Student: I'm looking at a nanobody designed against a DUF1566 domain-containing protein from Nitrogeniibacter aestuarii.

Target: MRRSKKQGRQALSEASCVGERSVKWLQMVGVLLCAPLTPLMGHAGDAEGAVGCKAGAGAEQSEPRAFGRYVLHGAIVFDQDTQLTWQRCSVGQRWDNARGCVGDVRFFSFDEAQEQGGGQWRVPTKEELGSLVDQARVEAKRTPTIDPVAFPNLDKINYGYWSSTPSDASQGWYVGFNAGDLEFSHRYRGYLFAVRLVCGEP

Starting nanobody: QVQLQESGGGLVQAGGSLRLSCAASGSIFREANVGWYRQAPGKQREFVAISYKEYTSYAGSVKGRFTISRDNAKNTVYLQMNSLEPEDTAVYYCNVFDLSGEYWGQGTQVTVSA

Modelled complex:
Amino acid sequence: MRRSKKQGRQALSEASCVGERSVKWLQMVGVLLCAPLTPLMGHAGDAEGAVGCKAGAGAEQSEPRAFGRYVLHGAIVFDQDTQLTWQRCSVGQRWDNARGCVGDVRFFSFDEAQEQGGGQWRVPTKEELGSLVDQARVEAKRTPTIDPVAFPNLDKINYGYWSSTPSDASQGWYVGFNAGDLEFSHRYRGYLFAVRLVCGEP
Amino acid sequence: QVQLQESGGGLVQAGGSLRLSCAASGSIFREANVGWYRQAPGKQREFVAISYKEYTSYAGSVKGRFTISRDNAKNTVYLQMNSLEPEDTAVYYCNVFDLSGEYWGQGTQVTVSA
Repeated sequence: MRRSKKQGRQALSEASCVGERSVKWLQMVGVLLCAPLTPLMGHAGDAEGAVGCKAGAGAEQSEPRAFGRYVLHGAIVFDQDTQLTWQRCSVGQRWDNARGCVGDVRFFSFDEAQEQGGGQWRVPTKEELGSLVDQARVEAKRTPTIDPVAFPNLDKINYGYWSSTPSDASQGWYVGFNAGDLEFSHRYRGYLFAVRLVCGEP
Repeated sequence: QVQLQESGGGLVQAGGSLRLSCAASGSIFREANVGWYRQAPGKQREFVAISYKEYTSYAGSVKGRFTISRDNAKNTVYLQMNSLEPEDTAVYYCNVFDLSGEYWGQGTQVTVSA
């Protein structure tokens, strides 16, 4: 689950040192002093687990908009079924409020794909990635088999997306979002597929 | 149905060069992953080089020595192998992956003598 709300250890240390909780109840000590906060209880681990997933630099924020199981929020989308947040664009594209995902989808070998996360964003497990398969579109034989409103502008030919899940020393798991064979599959790690990043606990 | 024919393998001394070719029938390379894998005796098949659109990727052991290129008009992919070492000795397989499936050639032997 999410990290504690403790961020920027240096900044937090100085905030504690600011003496926010000086006690002035003794008459003999009428001077308010800045004293370090001394927590007497052990730290609750990550008592507050909410982690905000933020759009990357250059993305405009917009009002949340529900669309089926998805809550659209500019460059990112919250999936109410899995509680995961996804980038709406594939790696290589950027979000534009007027045009959706602009630019070319980039393609990576399995090992290169694992390097595409950053900050809160990570490469999904095969199960997480597979959760994006839209079963109604599969049954209707519509391509792509992912919600095209939530996830616009996939590459027109290569619908393969790498997961973070290795299959063995030479292969990794991927999900294809095309109307044909639309299941979890594994391929040699050299194959060039796209990447979609996810935020949230597995 | 896609058929793949490799050529250009053979025996070469260490430090030498070879150029492998793989011609495909019935496939359009422009929209496919096309590449090369190799298998040395007693080892698993390993990735060598791959091309998709303008993107290429290489195994670390061949980066800087091997170059993949493609001629979409001829449905042919090439592997230029320079500075060959005995450790490059293997059967080299052409591979094509597109919407219709995954296809492998029968392989061509490359042998690098000391």

How does it sit?

Tutor: Mostly against target loops. Numbering each chain sequentially, binder CDR2 faces the target's Phe107 and Asp155, while CDR3 and framework aromatics gather around its Tyr188 and Tyr191. Binder Asn33 hydrogen-bonds to the backbone of target Leu192. All structures and binding changes here are computed, not measured.

Student: Is p.Lys53Arg predicted to bind more weakly or more strongly than this parent sequence?

Tutor: More weakly, the prediction says. Lys53 in CDR2 forms a salt bridge with target Asp155. Arginine keeps the charge, but the variant cannot be placed reliably, so the cause is unclear.

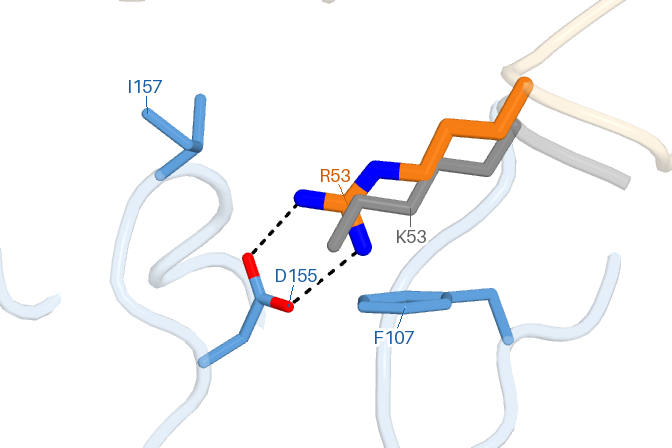
The p.Lys53Arg site beside target Phe107, Asp155 and Ile157, with the old side chain gray, the new one orange and target residues blue. These views use one predicted model apiece and draw its polar contacts as dashes; the description keeps to bonds found in a majority of the models.

Student: How does p.Leu99Phe compare with the parent sequence?

Tutor: It probably underperforms. Leu99 in CDR3 only grazes target Ile157 and Asn178. A ring might seem a way to reach further, but no dependable binding arrangement emerges.

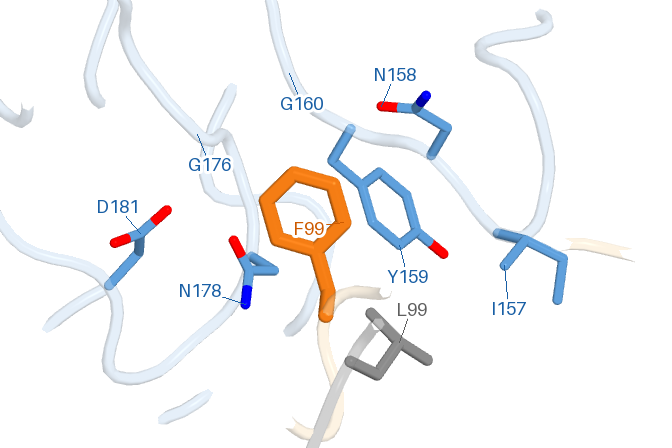
The p.Leu99Phe site near target Ile157, Asn158 and Asn178.

Student: Is p.Tyr55Phe an upgrade?

Tutor: No, a predicted downgrade. Tyr55 in CDR2 rests against target Arg106 and Phe107. Only a hydroxyl is removed, yet the pose becomes uncertain; the original contacts don't explain why.

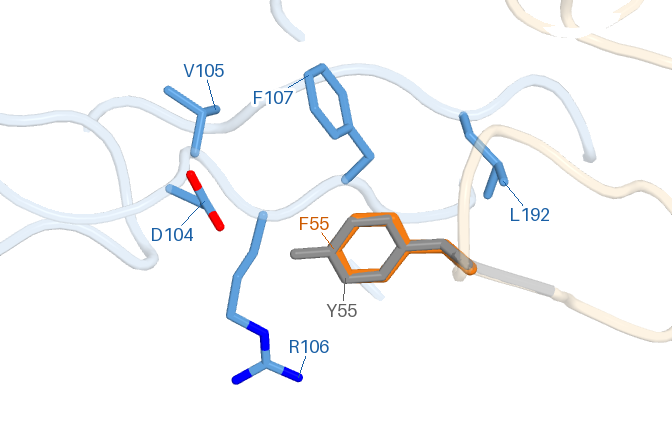
The p.Tyr55Phe site beside target Arg106 and Phe107.

Student: With p.Asn95Phe, would predicted binding suffer?

Tutor: Yes, severely, in the prediction. Asn95 in CDR3 touches target Tyr191 and hydrogen-bonds to it. The variant has no trustworthy pose, but phenylalanine cannot supply that bond and may crowd the tyrosine.

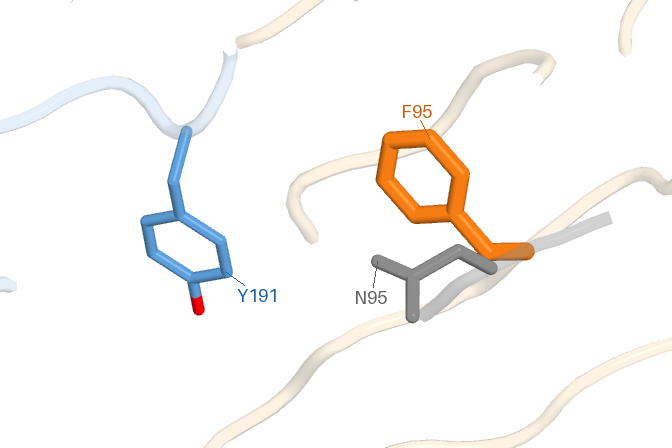
The p.Asn95Phe site beside target Tyr191.

Student: Is p.Glu31Phe + p.Asn95Trp expected to bind more weakly or more strongly?

Tutor: Far more weakly, by prediction, with no settled pose. Glu31 in CDR1 lies against target Ile157, and Asn95 again gives way to a bulky ring. Crowding near target Tyr191 is plausible, though either mutation could contribute.

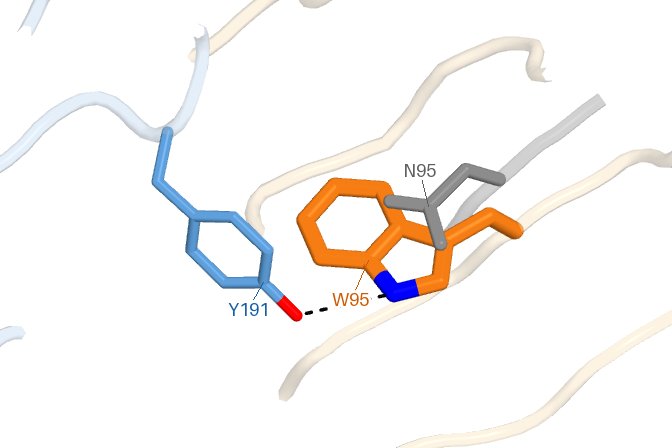
The p.Asn95Trp site beside target Tyr191.

Student: Evaluate p.Lys53Arg + p.Ser57Gly.

Tutor: It probably falls far below the parent sequence, and its placement is unresolved. Besides altering the partner of target Asp155, it removes the CDR2 hydroxyl that bonds to target Glu112. The drop exceeds that of p.Lys53Arg alone, suggesting glycine adds a cost here.

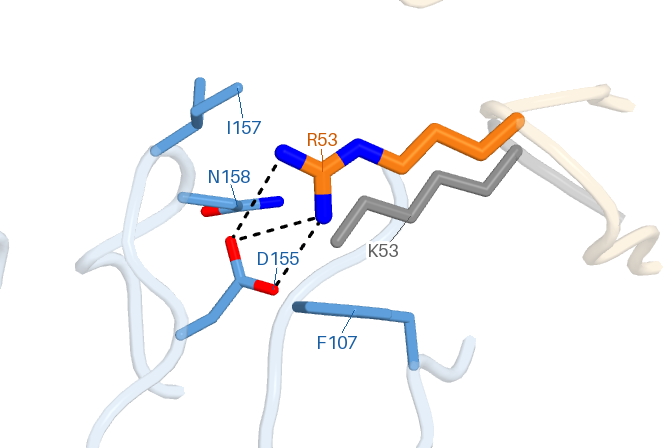
The p.Lys53Arg site near target Phe107, Asp155, Ile157 and Asn158.

Student: Is p.Phe97Trp an upgrade?

Tutor: No, a computed downgrade. Phe97 in CDR3 nestles against target Arg187, Tyr191 and Phe193. Tryptophan may be too large there, although the variant's pose is too doubtful to tell.

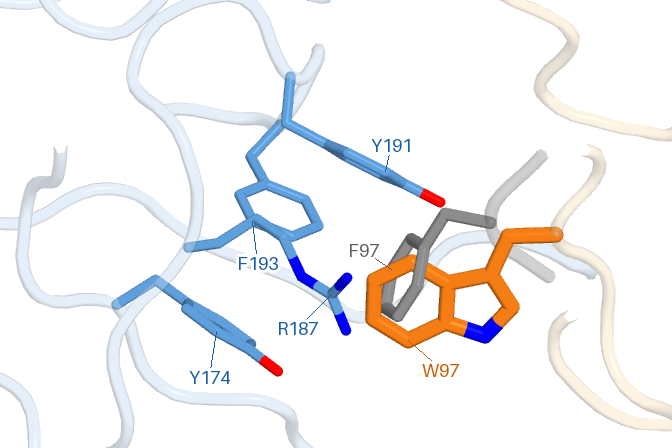
The p.Phe97Trp site among target Tyr174, Arg187, Tyr191 and Phe193.

Student: Would modelled binding suffer with p.Ile50Phe?

Tutor: Yes, it is expected to. Ile50 in CDR2 lies along target Gly190, Tyr191 and Leu192. No reliable complex emerges with phenylalanine, so perhaps this spot needs isoleucine's shape as well as its hydrophobicity.

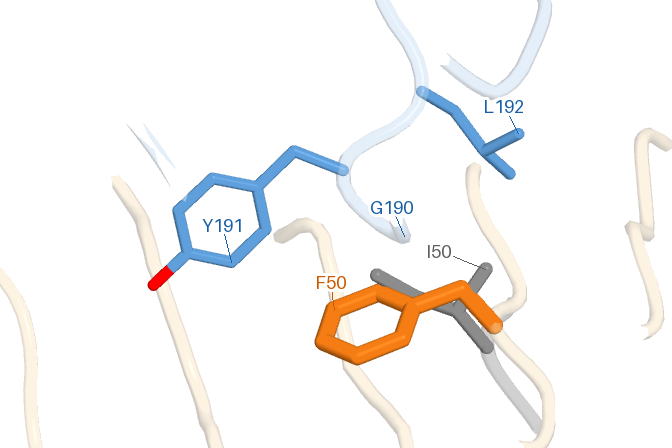
The p.Ile50Phe site beside target Gly190, Tyr191 and Leu192.

Student: Is p.Glu31Leu + p.Tyr52Gly predicted to be weaker or stronger?

Tutor: Much weaker, by prediction, and without a convincing pose. Tyr52 in CDR2 touches target Phe107, Asn158 and Leu192 and hydrogen-bonds to Asp155. Glycine has no side chain for those jobs, which is a likely cost, but the change beside target Ile157 isn't isolated.

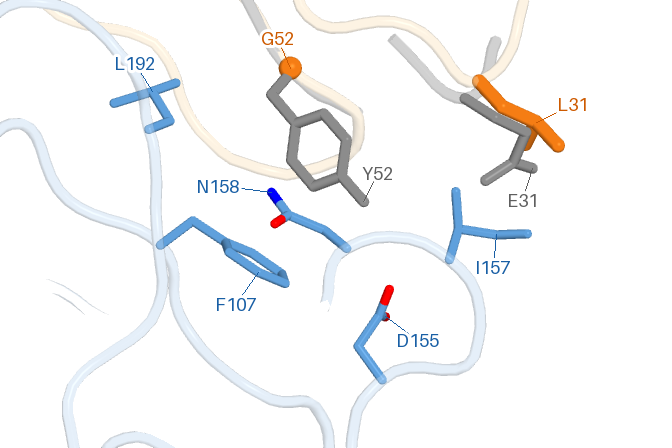
The p.Glu31Leu + p.Tyr52Gly variant laid onto the earlier pose, near target Phe107, Asp155, Ile157 and Leu192.

Student: How does p.Asn95Ile + p.Phe97Tyr compare?

Tutor: It probably underperforms badly. Isoleucine cannot keep Asn95's hydrogen bond to target Tyr191, and tyrosine adds a hydroxyl near target Arg187 and Phe193. With the pose undetermined and two mutations involved, I can't apportion the loss.

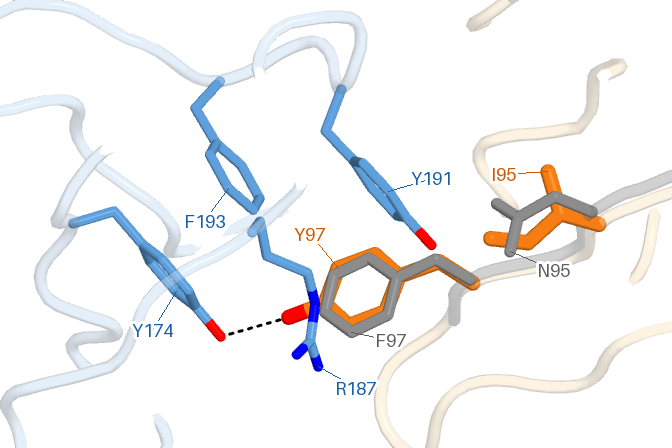
The p.Asn95Ile + p.Phe97Tyr sites near target Arg187, Tyr191 and Phe193.

Student: Is p.Glu102Trp an upgrade?

Tutor: No, a large predicted downgrade. Glu102 in CDR3 also touches and hydrogen-bonds to target Tyr191. The variant can't be positioned with confidence; trading a hydrogen-bond acceptor for a big ring may disrupt that polar cluster.

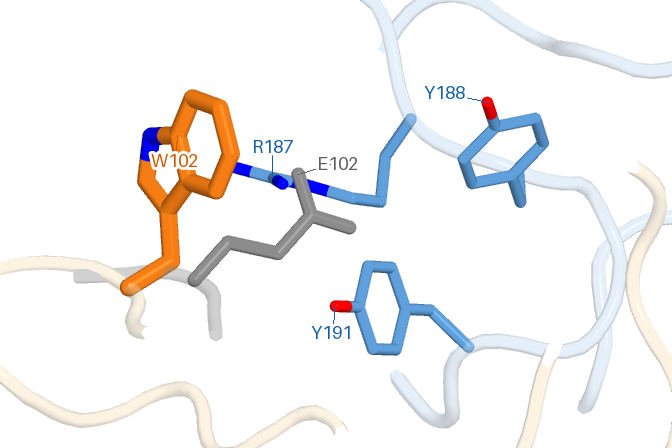
The p.Glu102Trp site near target Arg187, Tyr188 and Tyr191.

Student: With p.Tyr52Arg, would computed binding suffer?

Tutor: No, predicted binding improves. Arginine keeps tyrosine's contacts with target Phe107, Asn158 and Leu192, replaces the hydrogen bond to Asp155 with a salt bridge, and bonds to the Leu192 backbone. Its long stem and charged tip seem to suit this mixed surface. Binder Lys53 also gains contact with target Phe107, and binder Leu99 with target Ile157. This becomes the parent sequence.

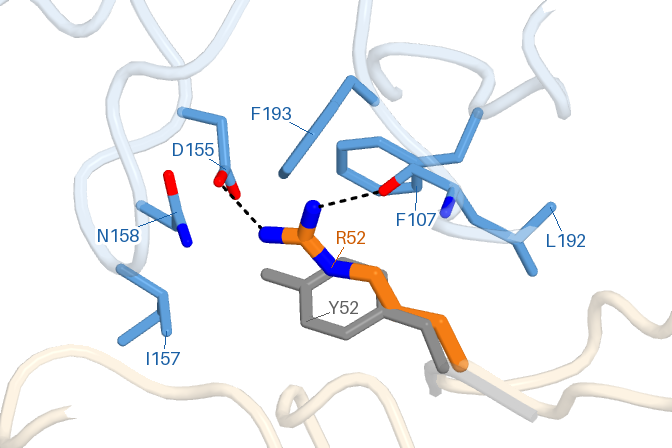
The p.Tyr52Arg site among target Phe107, Asp155, Asn158 and Leu192.

Student: Is p.Ser57Arg + p.Phe97Glu predicted to bind more weakly or more strongly than that?

Tutor: More strongly, the prediction says, and both mutations carry forward. Ser57 by now only brushes the target, whereas Arg57 forms a salt bridge with its Glu112. Glu97 keeps phenylalanine's contacts with target Tyr191 and Phe193 and pairs with Arg187, which binder Glu102 now touches too.

Binder Arg52 loses its bridge to target Asp155, and binder Tyr55 and Leu99 let go of target Arg106 and Ile157, respectively. The new charge pairs may outweigh this, but neither mutation can be credited alone.

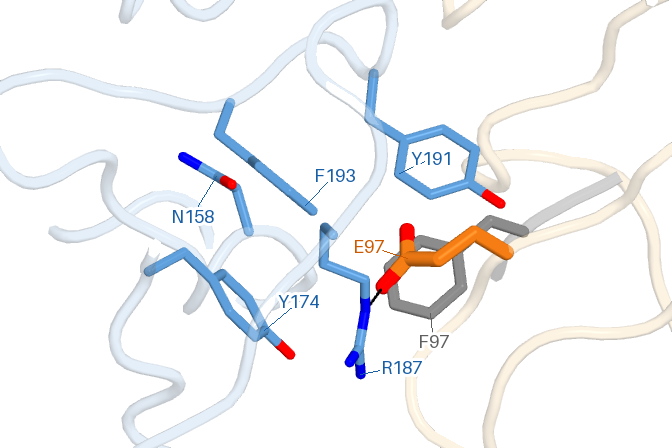
The p.Phe97Glu site near target Arg187, Tyr191 and Phe193.

Student: Evaluate p.Ile50Leu + p.Tyr55His.

Tutor: It probably does far worse than the parent sequence. Ile50 touches target Tyr191 and Leu192, and Tyr55 touches target Phe107. Shifted branching and a smaller, more polar ring could each spoil the fit, but there is no credible pose to inspect.

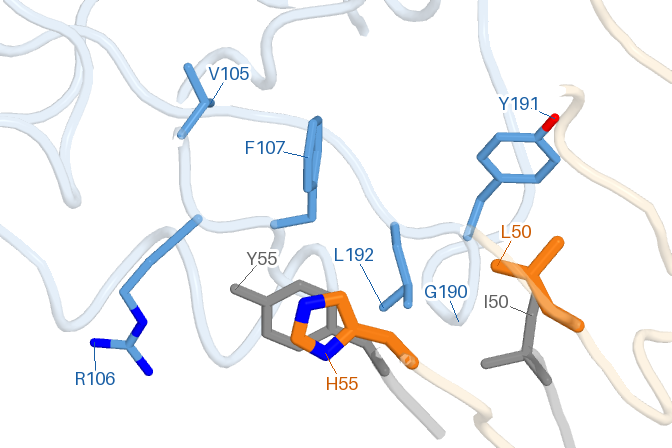
The p.Ile50Leu + p.Tyr55His sites near target Phe107, Tyr191 and Leu192.

Student: Is p.Lys53Arg an upgrade on the current parent sequence?

Tutor: Yes, a predicted upgrade, and it is kept. Here Lys53 only leans on target Phe107; arginine retains that and forms a salt bridge with Asp155. Binder Glu31 gains contact with target Asn158, while binder Arg52 bonds to that residue's backbone and touches target Tyr159.

This mutation fared worse in the starting design, where lysine already paired with target Asp155. Its value apparently depends on its neighbors: here it restores a missing bridge.

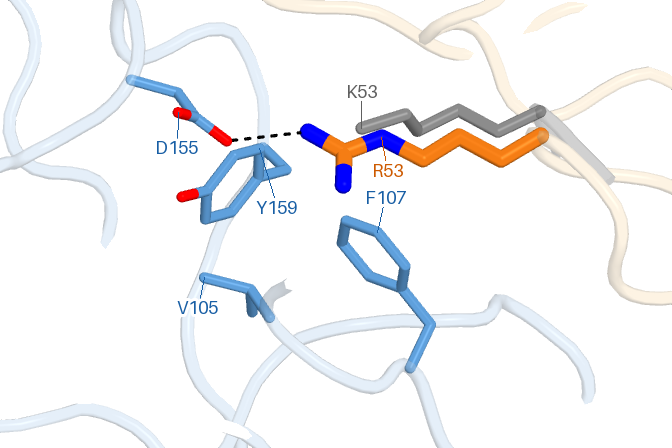
The p.Lys53Arg site near target Val105, Phe107, Asp155 and Tyr159.

Student: Would predicted binding suffer with p.Asn33Ile + p.Glu97Met?

Tutor: Yes, modelled binding drops sharply, and the binder shifts. Asn33 in CDR1 touched target Tyr191 and bonded to the Leu192 backbone; Ile33 meets Phe107 and Ile157 instead. Met97 leaves target Arg187, Tyr191 and Phe193 for Asn158.

Binder Arg52 and Arg53 gain bridges to target Asp155 and Asp104, respectively, but binder Glu31 and Arg52 lose their hold around target Asn158. Abandoning the target's Tyr191 patch may be the greater cost, though the mutations aren't separated.

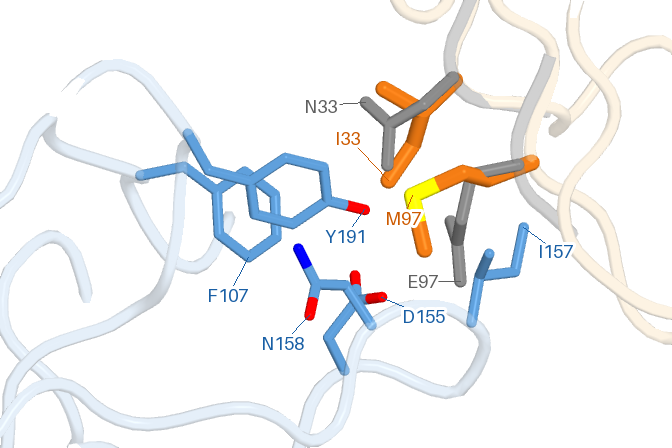
The p.Asn33Ile + p.Glu97Met sites, with the old binder laid onto the new pose, near target Phe107, Ile157, Asn158 and Tyr191.

Student: Is p.Glu97Val + p.Glu102Gln expected to be weaker or stronger?

Tutor: Far weaker, in the prediction. Val97 touches only target Tyr191, losing Phe193 and the Arg187 bridge. Gln102 keeps its hydrogen bond to target Tyr191 but also leaves Arg187. Binder Tyr37 gains contact with target Tyr191, while contacts with target Asn158 fall away. Removing both negative charges near the target's arginine plausibly explains the decline.

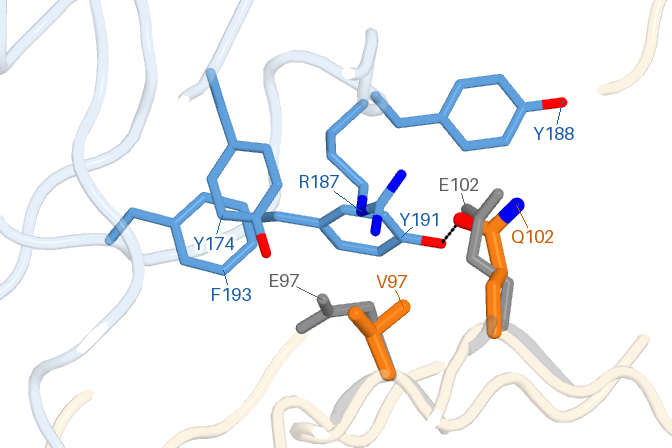
The p.Glu97Val + p.Glu102Gln sites near target Arg187, Tyr191 and Phe193.

Student: How does p.Asn33Ile + p.Arg57Ser compare?

Tutor: It probably outperforms the parent sequence, and it carries forward. The binder shifts, with Ile33 giving up the backbone bond to target Leu192 and lying against Ile157 and Tyr191. Ser57 surrenders the bridge to target Glu112 but bonds to the Gly190 backbone, still touching Leu192.

Framework Tyr37 gains a hydrogen bond to target Tyr188, which framework Phe47 now touches. Binder Arg52 regains its bridge to target Asp155, although contacts with target Asn158 and Tyr159 are lost. Ile33 has now appeared in both a weaker and a stronger prediction, so its partners seem to matter.

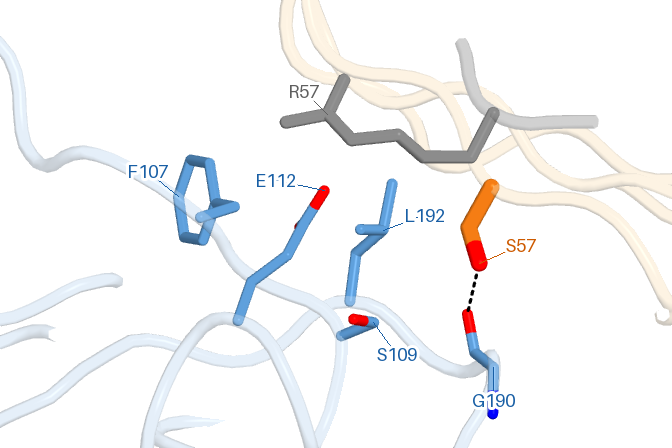
The p.Arg57Ser site near target Glu112, Gly190 and Leu192.

Student: Which design is best overall?

Tutor: That last one, which has a confidently modelled interface and is predicted to bind far better than the start. It carries p.Asn33Ile + p.Tyr52Arg + p.Lys53Arg + p.Phe97Glu, with serine restored at 57.

Final nanobody: QVQLQESGGGLVQAGGSLRLSCAASGSIFREAIVGWYRQAPGKQREFVAISRREYTSYAGSVKGRFTISRDNAKNTVYLQMNSLEPEDTAVYYCNVEDLSGEYWGQGTQVTVSA

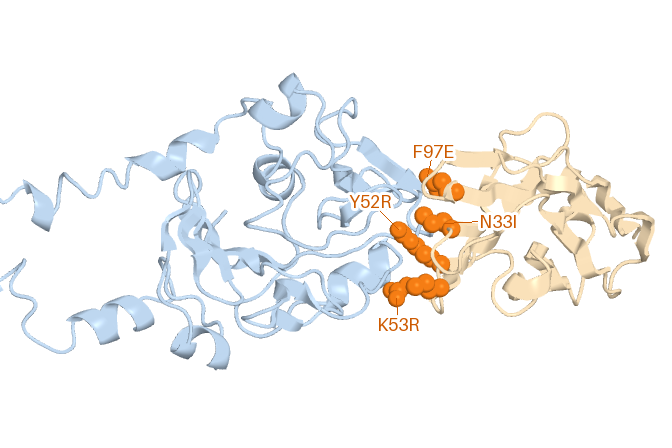
The whole final complex, with the target pale blue, the binder pale orange and side chains that differ from the start as orange spheres.

Student: So what does this target want from a binder?

Tutor: The predictions favor long, positive side chains in CDR2. In the final model, binder Arg52 pairs with target Asp155 and binder Arg53 with target Asp104, and both lie against target Phe107, as does binder Tyr55.

Along the target's stretch from Tyr188 to Leu192, they favor framework aromatics at binder positions 37 and 47, isoleucine at 50, and isoleucine at 33 together with a small hydrogen-bonding serine at 57. Binder Leu99 covers target Lys156 and Ile157. Glutamate is favored at binder position 97, although its final contact is a hydrogen bond to target Tyr191 rather than the earlier salt bridge.

Keep binder Asn95 and Glu102 as well, since every variant replacing either fared much worse in the predictions. Avoid larger rings at binder positions 50, 95, 97, 99 and 102, glycine at 52 or 57, and neutralizing both CDR3 glutamates. Even conservative swaps need judging in context, because their predicted value can reverse as neighboring residues change.